A lysine on a helix, close to a glutamate and beside a largely hydrophobic stretch of β-sheet, marks this site on the double-stranded RNA-binding domain (DRBM) of ribonuclease 3 from Brucella suis biovar 1.

Target sequence: DAKTELQEWAHQQGNVHPVYAILSRSGPDHDPLFLVEVTVKGFAPEKGEGRSKRIAEQSAAEAMLYREGV

Starting nanobody, numbered sequentially along the chain: QVQLQESGGGTVQPGGSLKLSCSAAPESISSFQSVGWFRQAPGQEREFVAGIIKIDGSTYYADSVKGRFTISRDNAMNAVYLQMNSVKAEDTAVYYCAADDGIVPFDWGYLLDYWGQGTQVTVSS

Co-folded model of the target and the binder:
């Protein structure tokens, strides 16, 4: 999955690891929207959204991989 | 899969001290970005007690324990500790260690992925 791919890519770039942070949780309790940011040292951070923490993290990882041409 | 284990629980007199420990296996507890202590007394909802974030070492405390409890990380012992001082009757609860690979605000502690089975702390005279 995208999180695993980003972990492997970050390791290759300089033995660094992605760090995910929950920035916000919004929307009604039965339909929440999570905003997550992923940071890899030396690279601009990227964001992702989703209906769960896991989905938002995967979205952020996918966005970073796309941006970096991986 | 990752298992968290609390230890150090027991009975302590009001005003006394107790130190709880959290470890993990097969991964080290030091590998997690977020580690927190939570507690649940009978008939009450689980509540946040204290937390520590790996990347910057920041610590967080519930208002009810500030100045009395201290969370710390010991990488050499592969443990996260909760030092409980000046304990009160209302500190009686099951204490849970919880952890996450990412940074999770402890206001949303239910989002932490890994939880221990808990250790009982009883404050009685």
């Amino acid at each position: 999955d995208a999180k695993t791919e980003l972990q492997e890519w970050a390791h290759q770039q300089g033995n660094v690891h992605p760090v995910y942070a929950i920035l916000s949780r919004s929307g009604p309790d039965h339909d929440p929207l999570f905003l997550v940011e992923v940071t890899v040292k030396g690279f601009a951070p990227e964001k992702g959204e989703g209906r769960s923490k896991r989905i938002a993290e995967q979205s952020a990882a996918e966005a970073m991989l796309y941006r970096e041409g991986v | 899969q990752v298992q968290l284990q609390e230890s150090g629980g027991g009975t302590v007199q009001p005003g006394g001290s107790l130190k709880l420990s959290c470890s993990a296996a097969p991964e080290s507890i030091s590998s997690f970005q977020s580690v927190g202590w939570f507690r649940q007394a009978p008939g009450q909802e689980r509540e946040f007690v204290a937390g520590i974030i790996k990347i910057d070492g920041s610590t967080y405390y519930a208002d009810s324990v500030k100045g009395r409890f201290t969370i710390s990380r010991d990488n050499a012992m592969n443990a996260v500790y909760l030092q409980m001082n000046s304990v009160k009757a209302e500190d009686t609860a099951v204490y849970y260690c919880a952890a996450d690979d990412g940074i999770v605000p402890f206001d949303w502690g239910y989002l932490l992925d890994y939880w221990g089975q808990g250790t009982q702390v009883t404050v009685s005279s």

All structures were computed, and every outcome is a prediction from those models, not a measurement.

The starting binder relied mainly on CDR3. Its D100 and D113 formed salt bridges with that lysine, target K53, while its I103 made backbone hydrogen bonds with target strand residues Y20 and I22. Each variant was compared with the baseline, the best design up to that point.

## Variant 1: G102->N

For G102->N, predicted binding was much lower. In CDR3, the glycine had only grazed target Y20. Asparagine packed against Y20 and I22 and hydrogen-bonded to target E57, but binder V104 lost target I22, and binder W108 and Y110 lost target R25. The new hydrogen bond may not have repaid burying a polar group.

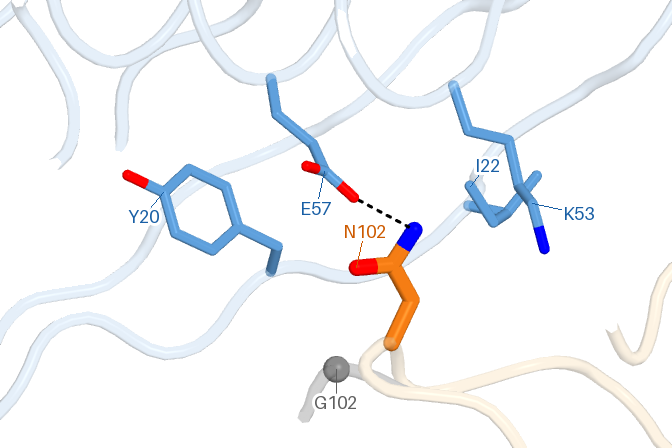
G102->N near target Y20, I22, K53 and E57, with the old side chain gray, the new orange and target residues blue. In every panel, a dashed line is a polar contact in that particular model; only those that persist from model to model count as bonds in the text.

## Variant 2: G102->F/L111->D

The predicted effect of G102->F/L111->D was strongly unfavorable, and no reliable complex emerged. In CDR3, L111 had rested on target I22 and F34, a greasy surface ill suited to aspartate, though either mutation could have been responsible.

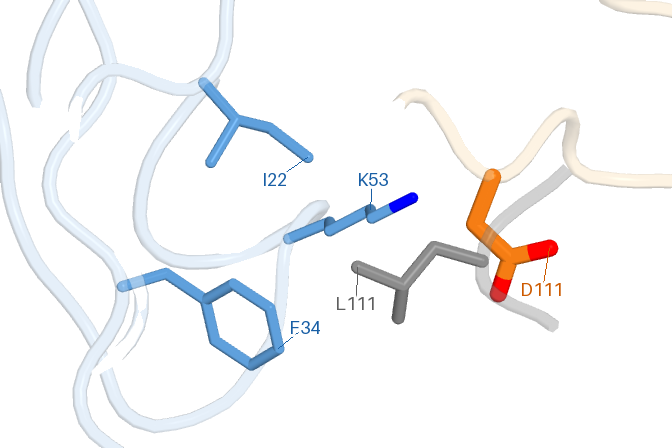
L111->D beside target I22, F34 and K53.

## Variant 3: G102->M

G102->M made the binder bind better in the model. Where glycine had offered almost nothing, methionine reached target Y20, A21, I22, V36, K53 and E57. Its flexible, nonpolar chain apparently filled the space between sheet and helix, outweighing the loss of binder Y110's hydrogen bond to target R25. This became the baseline.

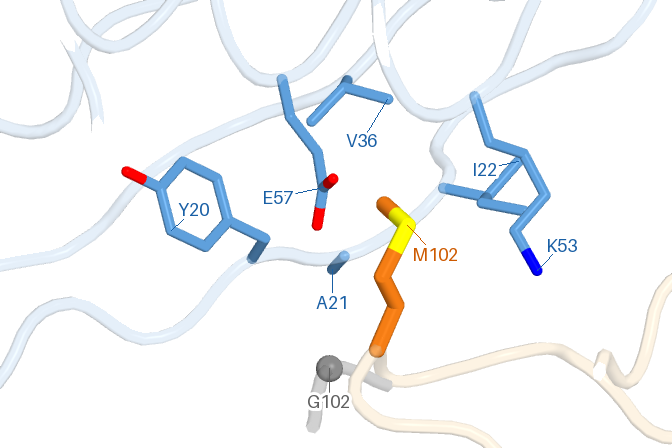
G102->M among target Y20, A21, I22, V36, K53 and E57.

## Variant 4: I55->Q/D101->S

With I55->Q/D101->S, predicted affinity rose. Position 55 in CDR2 only brushed target V19 before and after, while position 101 in CDR3 went from no stable contact to grazing target E57. Removing a negative charge near that glutamate may have helped, but the contacts explained little. Both mutations were carried forward.

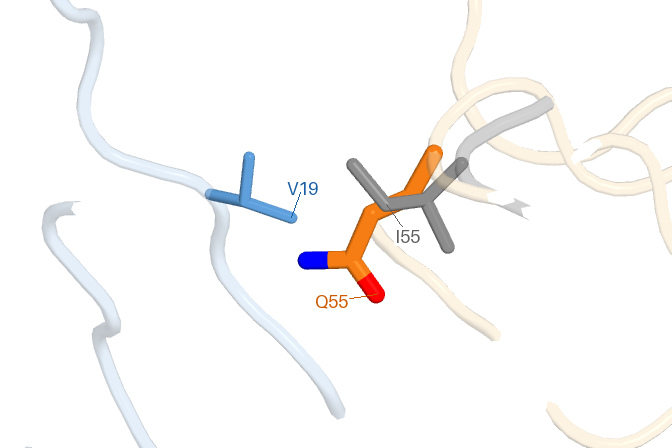
I55->Q near target V19.

## Variant 5: D100->G/I103->M

Once D100->G/I103->M was made, the modelled grip was far looser than the baseline's. Methionine kept the isoleucine's backbone bonds and its packing on target V19 and A21, whereas glycine gave up the salt bridge to target K53. That lost bridge was the likelier cause, though the pair could not be separated.

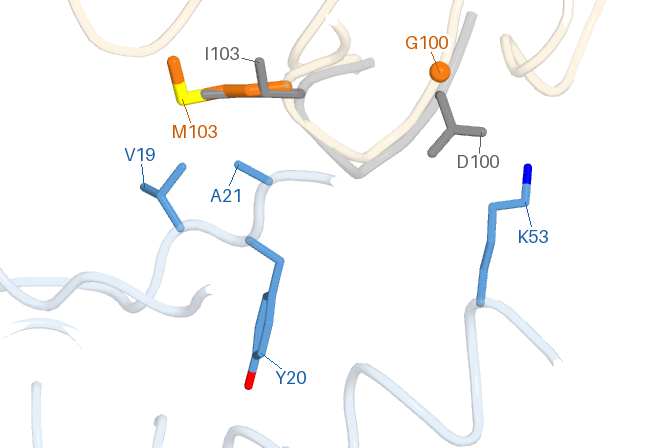
D100->G/I103->M with target V19, Y20, A21 and K53.

## Variant 6: I103->L

I103->L was predicted to compromise binding. Leucine preserved the backbone bonds and the packing on target V19 and A21, although binder Q33 in CDR1 lost V19. Isoleucine branches at its β-carbon, which favors an extended backbone and may suit pairing with the target's strand.

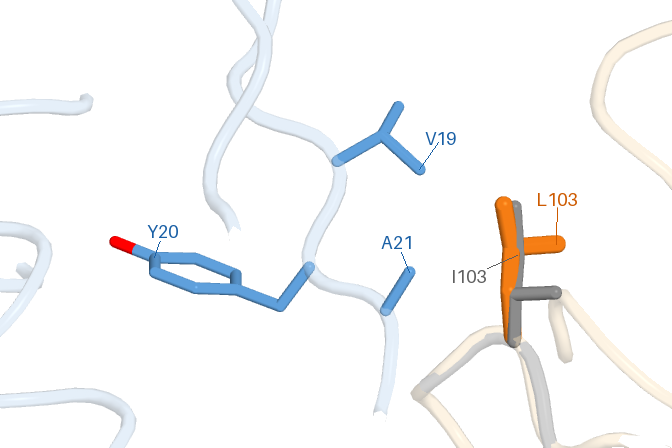
I103->L beside target V19, Y20 and A21.

## Variant 7: M102->I/W108->H

For M102->I/W108->H, computed binding was lower. The shorter isoleucine no longer reached target A21 or V36, and histidine lost the CDR3 tryptophan's packing on target I22, L23 and S24. Either change could have accounted for the decline.

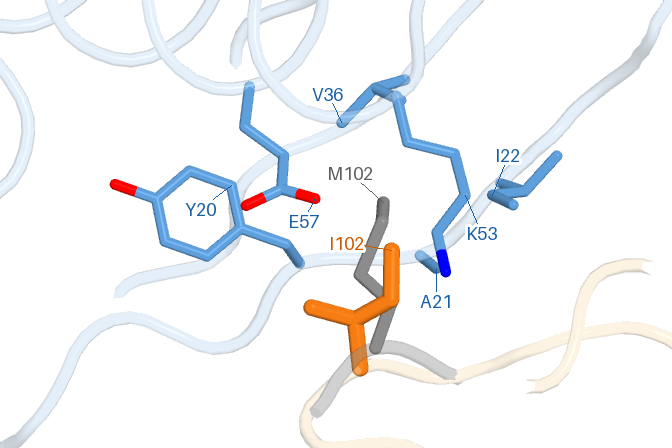
M102->I among target Y20, A21, I22, V36, K53 and E57.

## Variant 8: M102->R

The modelled effect of M102->R was severely unfavorable, leaving no trustworthy pose. Arginine might seem a partner for target E57, but it would presumably have pushed a bulky charge into methionine's hydrophobic niche, next to the positive target K53.

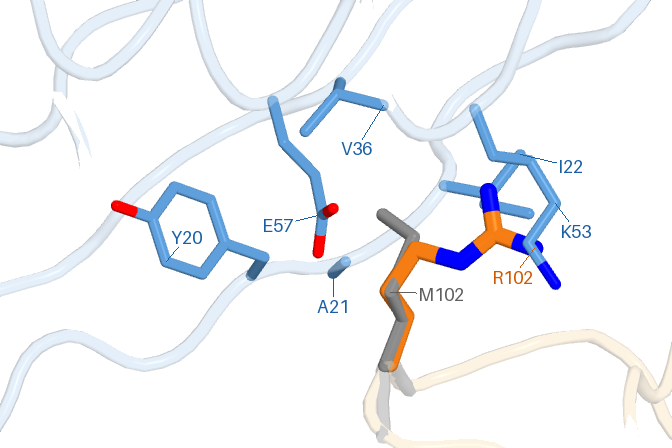
M102->R laid onto the earlier design's pose, with target Y20, A21, I22, V36, K53 and E57.

## Variant 9: D100->E/I103->T

D100->E/I103->T made predicted binding much worse. Glutamate retained the salt bridge to target K53. Threonine kept the backbone bonds but lost target V19, and binder M102 lost target A21. Preserving charge and β-branching was not enough, perhaps because glutamate was too long or threonine too small and polar.

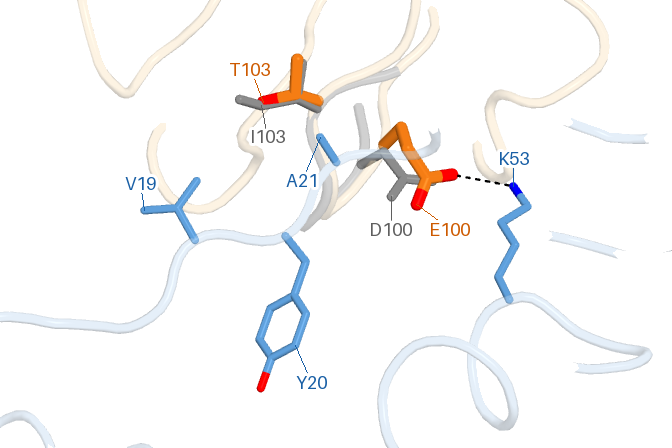
D100->E/I103->T with target V19, Y20, A21 and K53.

## Variant 10: L111->R

With L111->R, predicted affinity fell. Leucine had packed on target F34 and made a backbone hydrogen bond to target K53; arginine held no lasting contact. Binder Y110 picked up target I22 and K53 without making up the difference. Target R25 and K53 may have repelled the added positive charge.

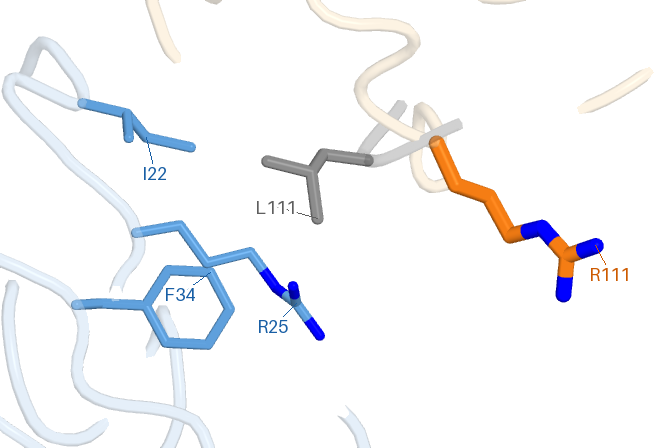
L111->R near target I22, R25 and F34.

## Variant 11: I103->K/L111->V

After I103->K/L111->V, the expected grip was far weaker, and the binder could not be placed with confidence. Lysine would have set a charge against target V19 and A21, while valine might have fallen short of target F34. Both explanations remained conjecture.

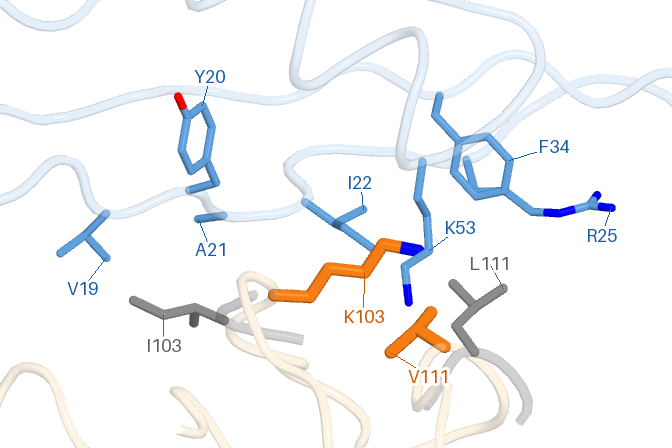
I103->K/L111->V laid onto the earlier design's pose, with target V19, Y20, A21, I22, R25, F34 and K53.

## Variant 12: W108->L

W108->L was predicted to improve binding. Tryptophan had lain across target I22, L23 and S24, whereas leucine merely skimmed I22, and binder P105 now packed there. The smaller residue may have let the loop settle more comfortably, so the tryptophan's contacts were evidently dispensable. This became the baseline.

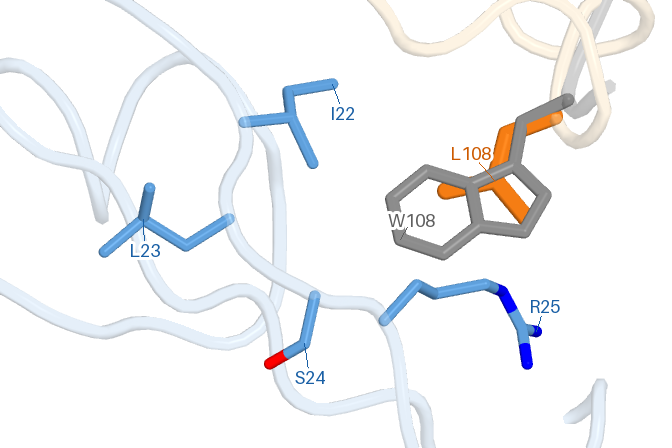
W108->L beside target I22, L23, S24 and R25.

## Variant 13: I103->L

For I103->L on this new baseline, predicted binding was much lower. Leucine again kept the local packing and backbone bonds, but binder P105 lost target I22. The repeated decline suggested that isoleucine's shape helped position the surrounding loop.

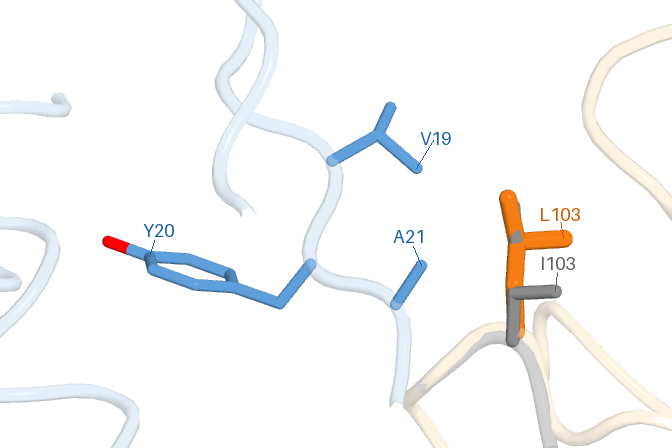
I103->L with target V19, Y20 and A21.

## Variant 14: D100->W/Y110->F

The computed effect of D100->W/Y110->F was strongly unfavorable. Tryptophan packed on target K53 but could not form aspartate's salt bridge. In CDR3, phenylalanine packed on target R25, which tyrosine had only grazed, while binder M102 lost target A21 and binder V104 lost target I22. Aromatic packing seemed a poor substitute for charge pairing, though neither mutation was isolated.

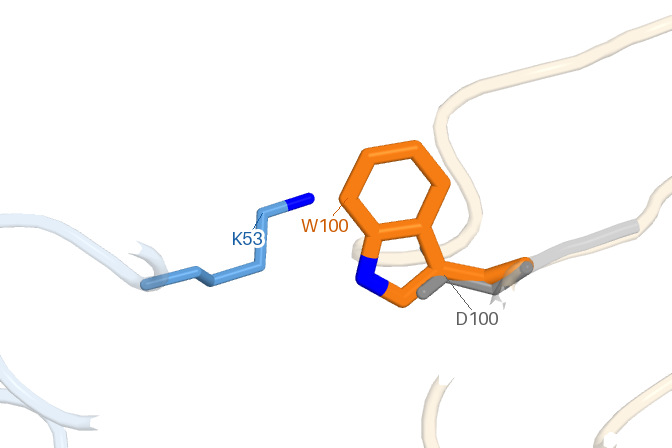
D100->W against target K53.

## Variant 15: D100->N

D100->N made the binder bind far worse in the model. Asparagine has nearly aspartate's shape without its charge, and the salt bridge to target K53 dwindled to a glancing contact. Binder M102 also lost K53. This lone mutation gave the clearest evidence that the negative charge mattered.

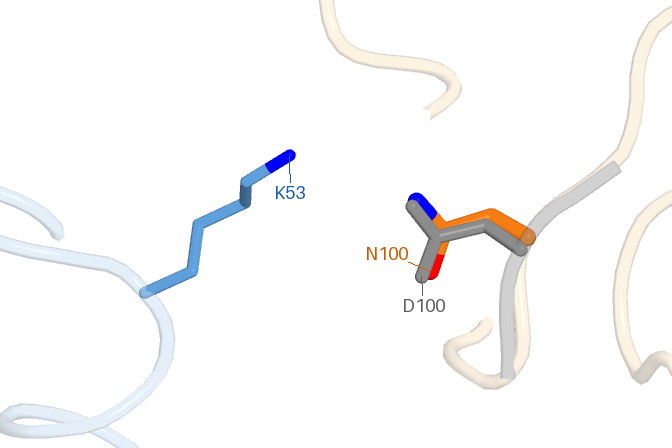
D100->N beside target K53.

## Variant 16: M102->Q/L111->Y

With M102->Q/L111->Y, predicted affinity dropped sharply. Glutamine hydrogen-bonded to target E57 but lost target A21, V36 and K53. Tyrosine kept leucine's contacts and added a hydrogen bond to target R25. As with asparagine at 102, polar bonding may not have matched nonpolar packing, although the tyrosine could have shared the blame.

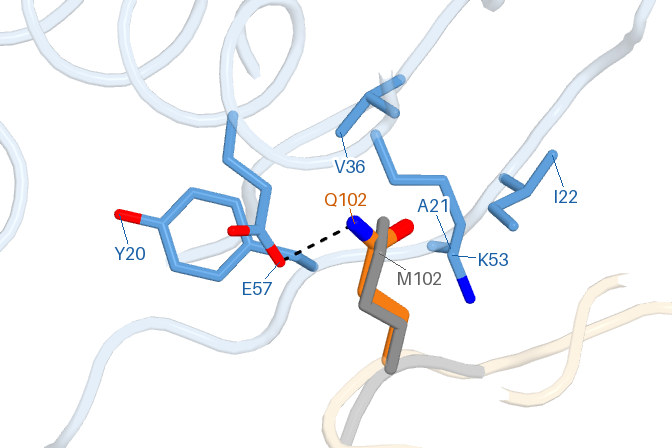
M102->Q among target Y20, A21, I22, V36, K53 and E57.

## Variant 17: L111->K

Once L111->K was made, the modelled grip loosened greatly. Lysine lost the packing on target R25 and F34 and the backbone bond to target K53, which it only brushed. Binder Y110 gained contacts as it had with arginine, again suggesting that this basic patch displaced a positive side chain.

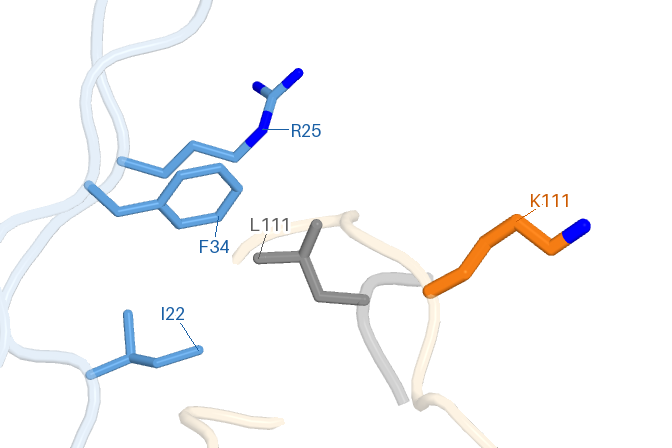
L111->K near target I22, R25 and F34.

## Variant 18: I103->Y

I103->Y was predicted to compromise binding badly. Tyrosine kept the backbone bonds and target A21 but lost target V19. Binder Q33, P105 and L111 also lost their respective contacts with target V19, I22 and F34, suggesting that the large ring disturbed the wider fit.

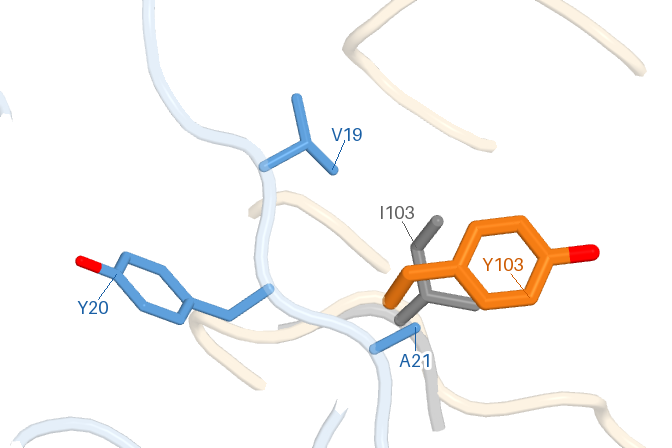
I103->Y beside target V19, Y20 and A21.

## The resulting design

Variant 12 was the best overall, combining I55->Q/D101->S/G102->M/W108->L. Its interface was modelled with confidence, and its predicted binding was far better than that of the starting nanobody.

Final sequence: QVQLQESGGGTVQPGGSLKLSCSAAPESISSFQSVGWFRQAPGQEREFVAGIIKQDGSTYYADSVKGRFTISRDNAMNAVYLQMNSVKAEDTAVYYCAADSMIVPFDLGYLLDYWGQGTQVTVSS

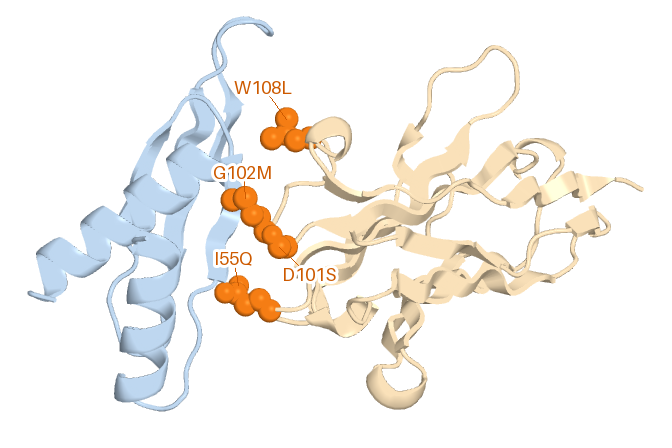
The final complex, with the target pale blue, the binder pale orange and side chains that differ from the start as orange spheres.

## What this target wants

The predictions favored a CDR3 that paired with the target's strand, filled the space beside the helix and met target K53 with negative charge. At binder position 100, that meant aspartate. Binder D113 also bridged to K53 but was never varied.

At binder 102, they favored long, flexible, nonpolar methionine, reaching target A21 and V36. At 103, they favored isoleucine against target V19 and A21, with backbone bonds to Y20 and I22; even leucine fared worse. At 111, leucine suited target F34 and the neighboring R25. At 108, leucine was preferred to tryptophan, with binder V104 and P105 covering target I22. Q55 and S101 were supported only as a pair.

The predictions argued against removing the charge at binder 100, placing polar or charged side chains at 102, reshaping 103, or putting a positive charge at 111.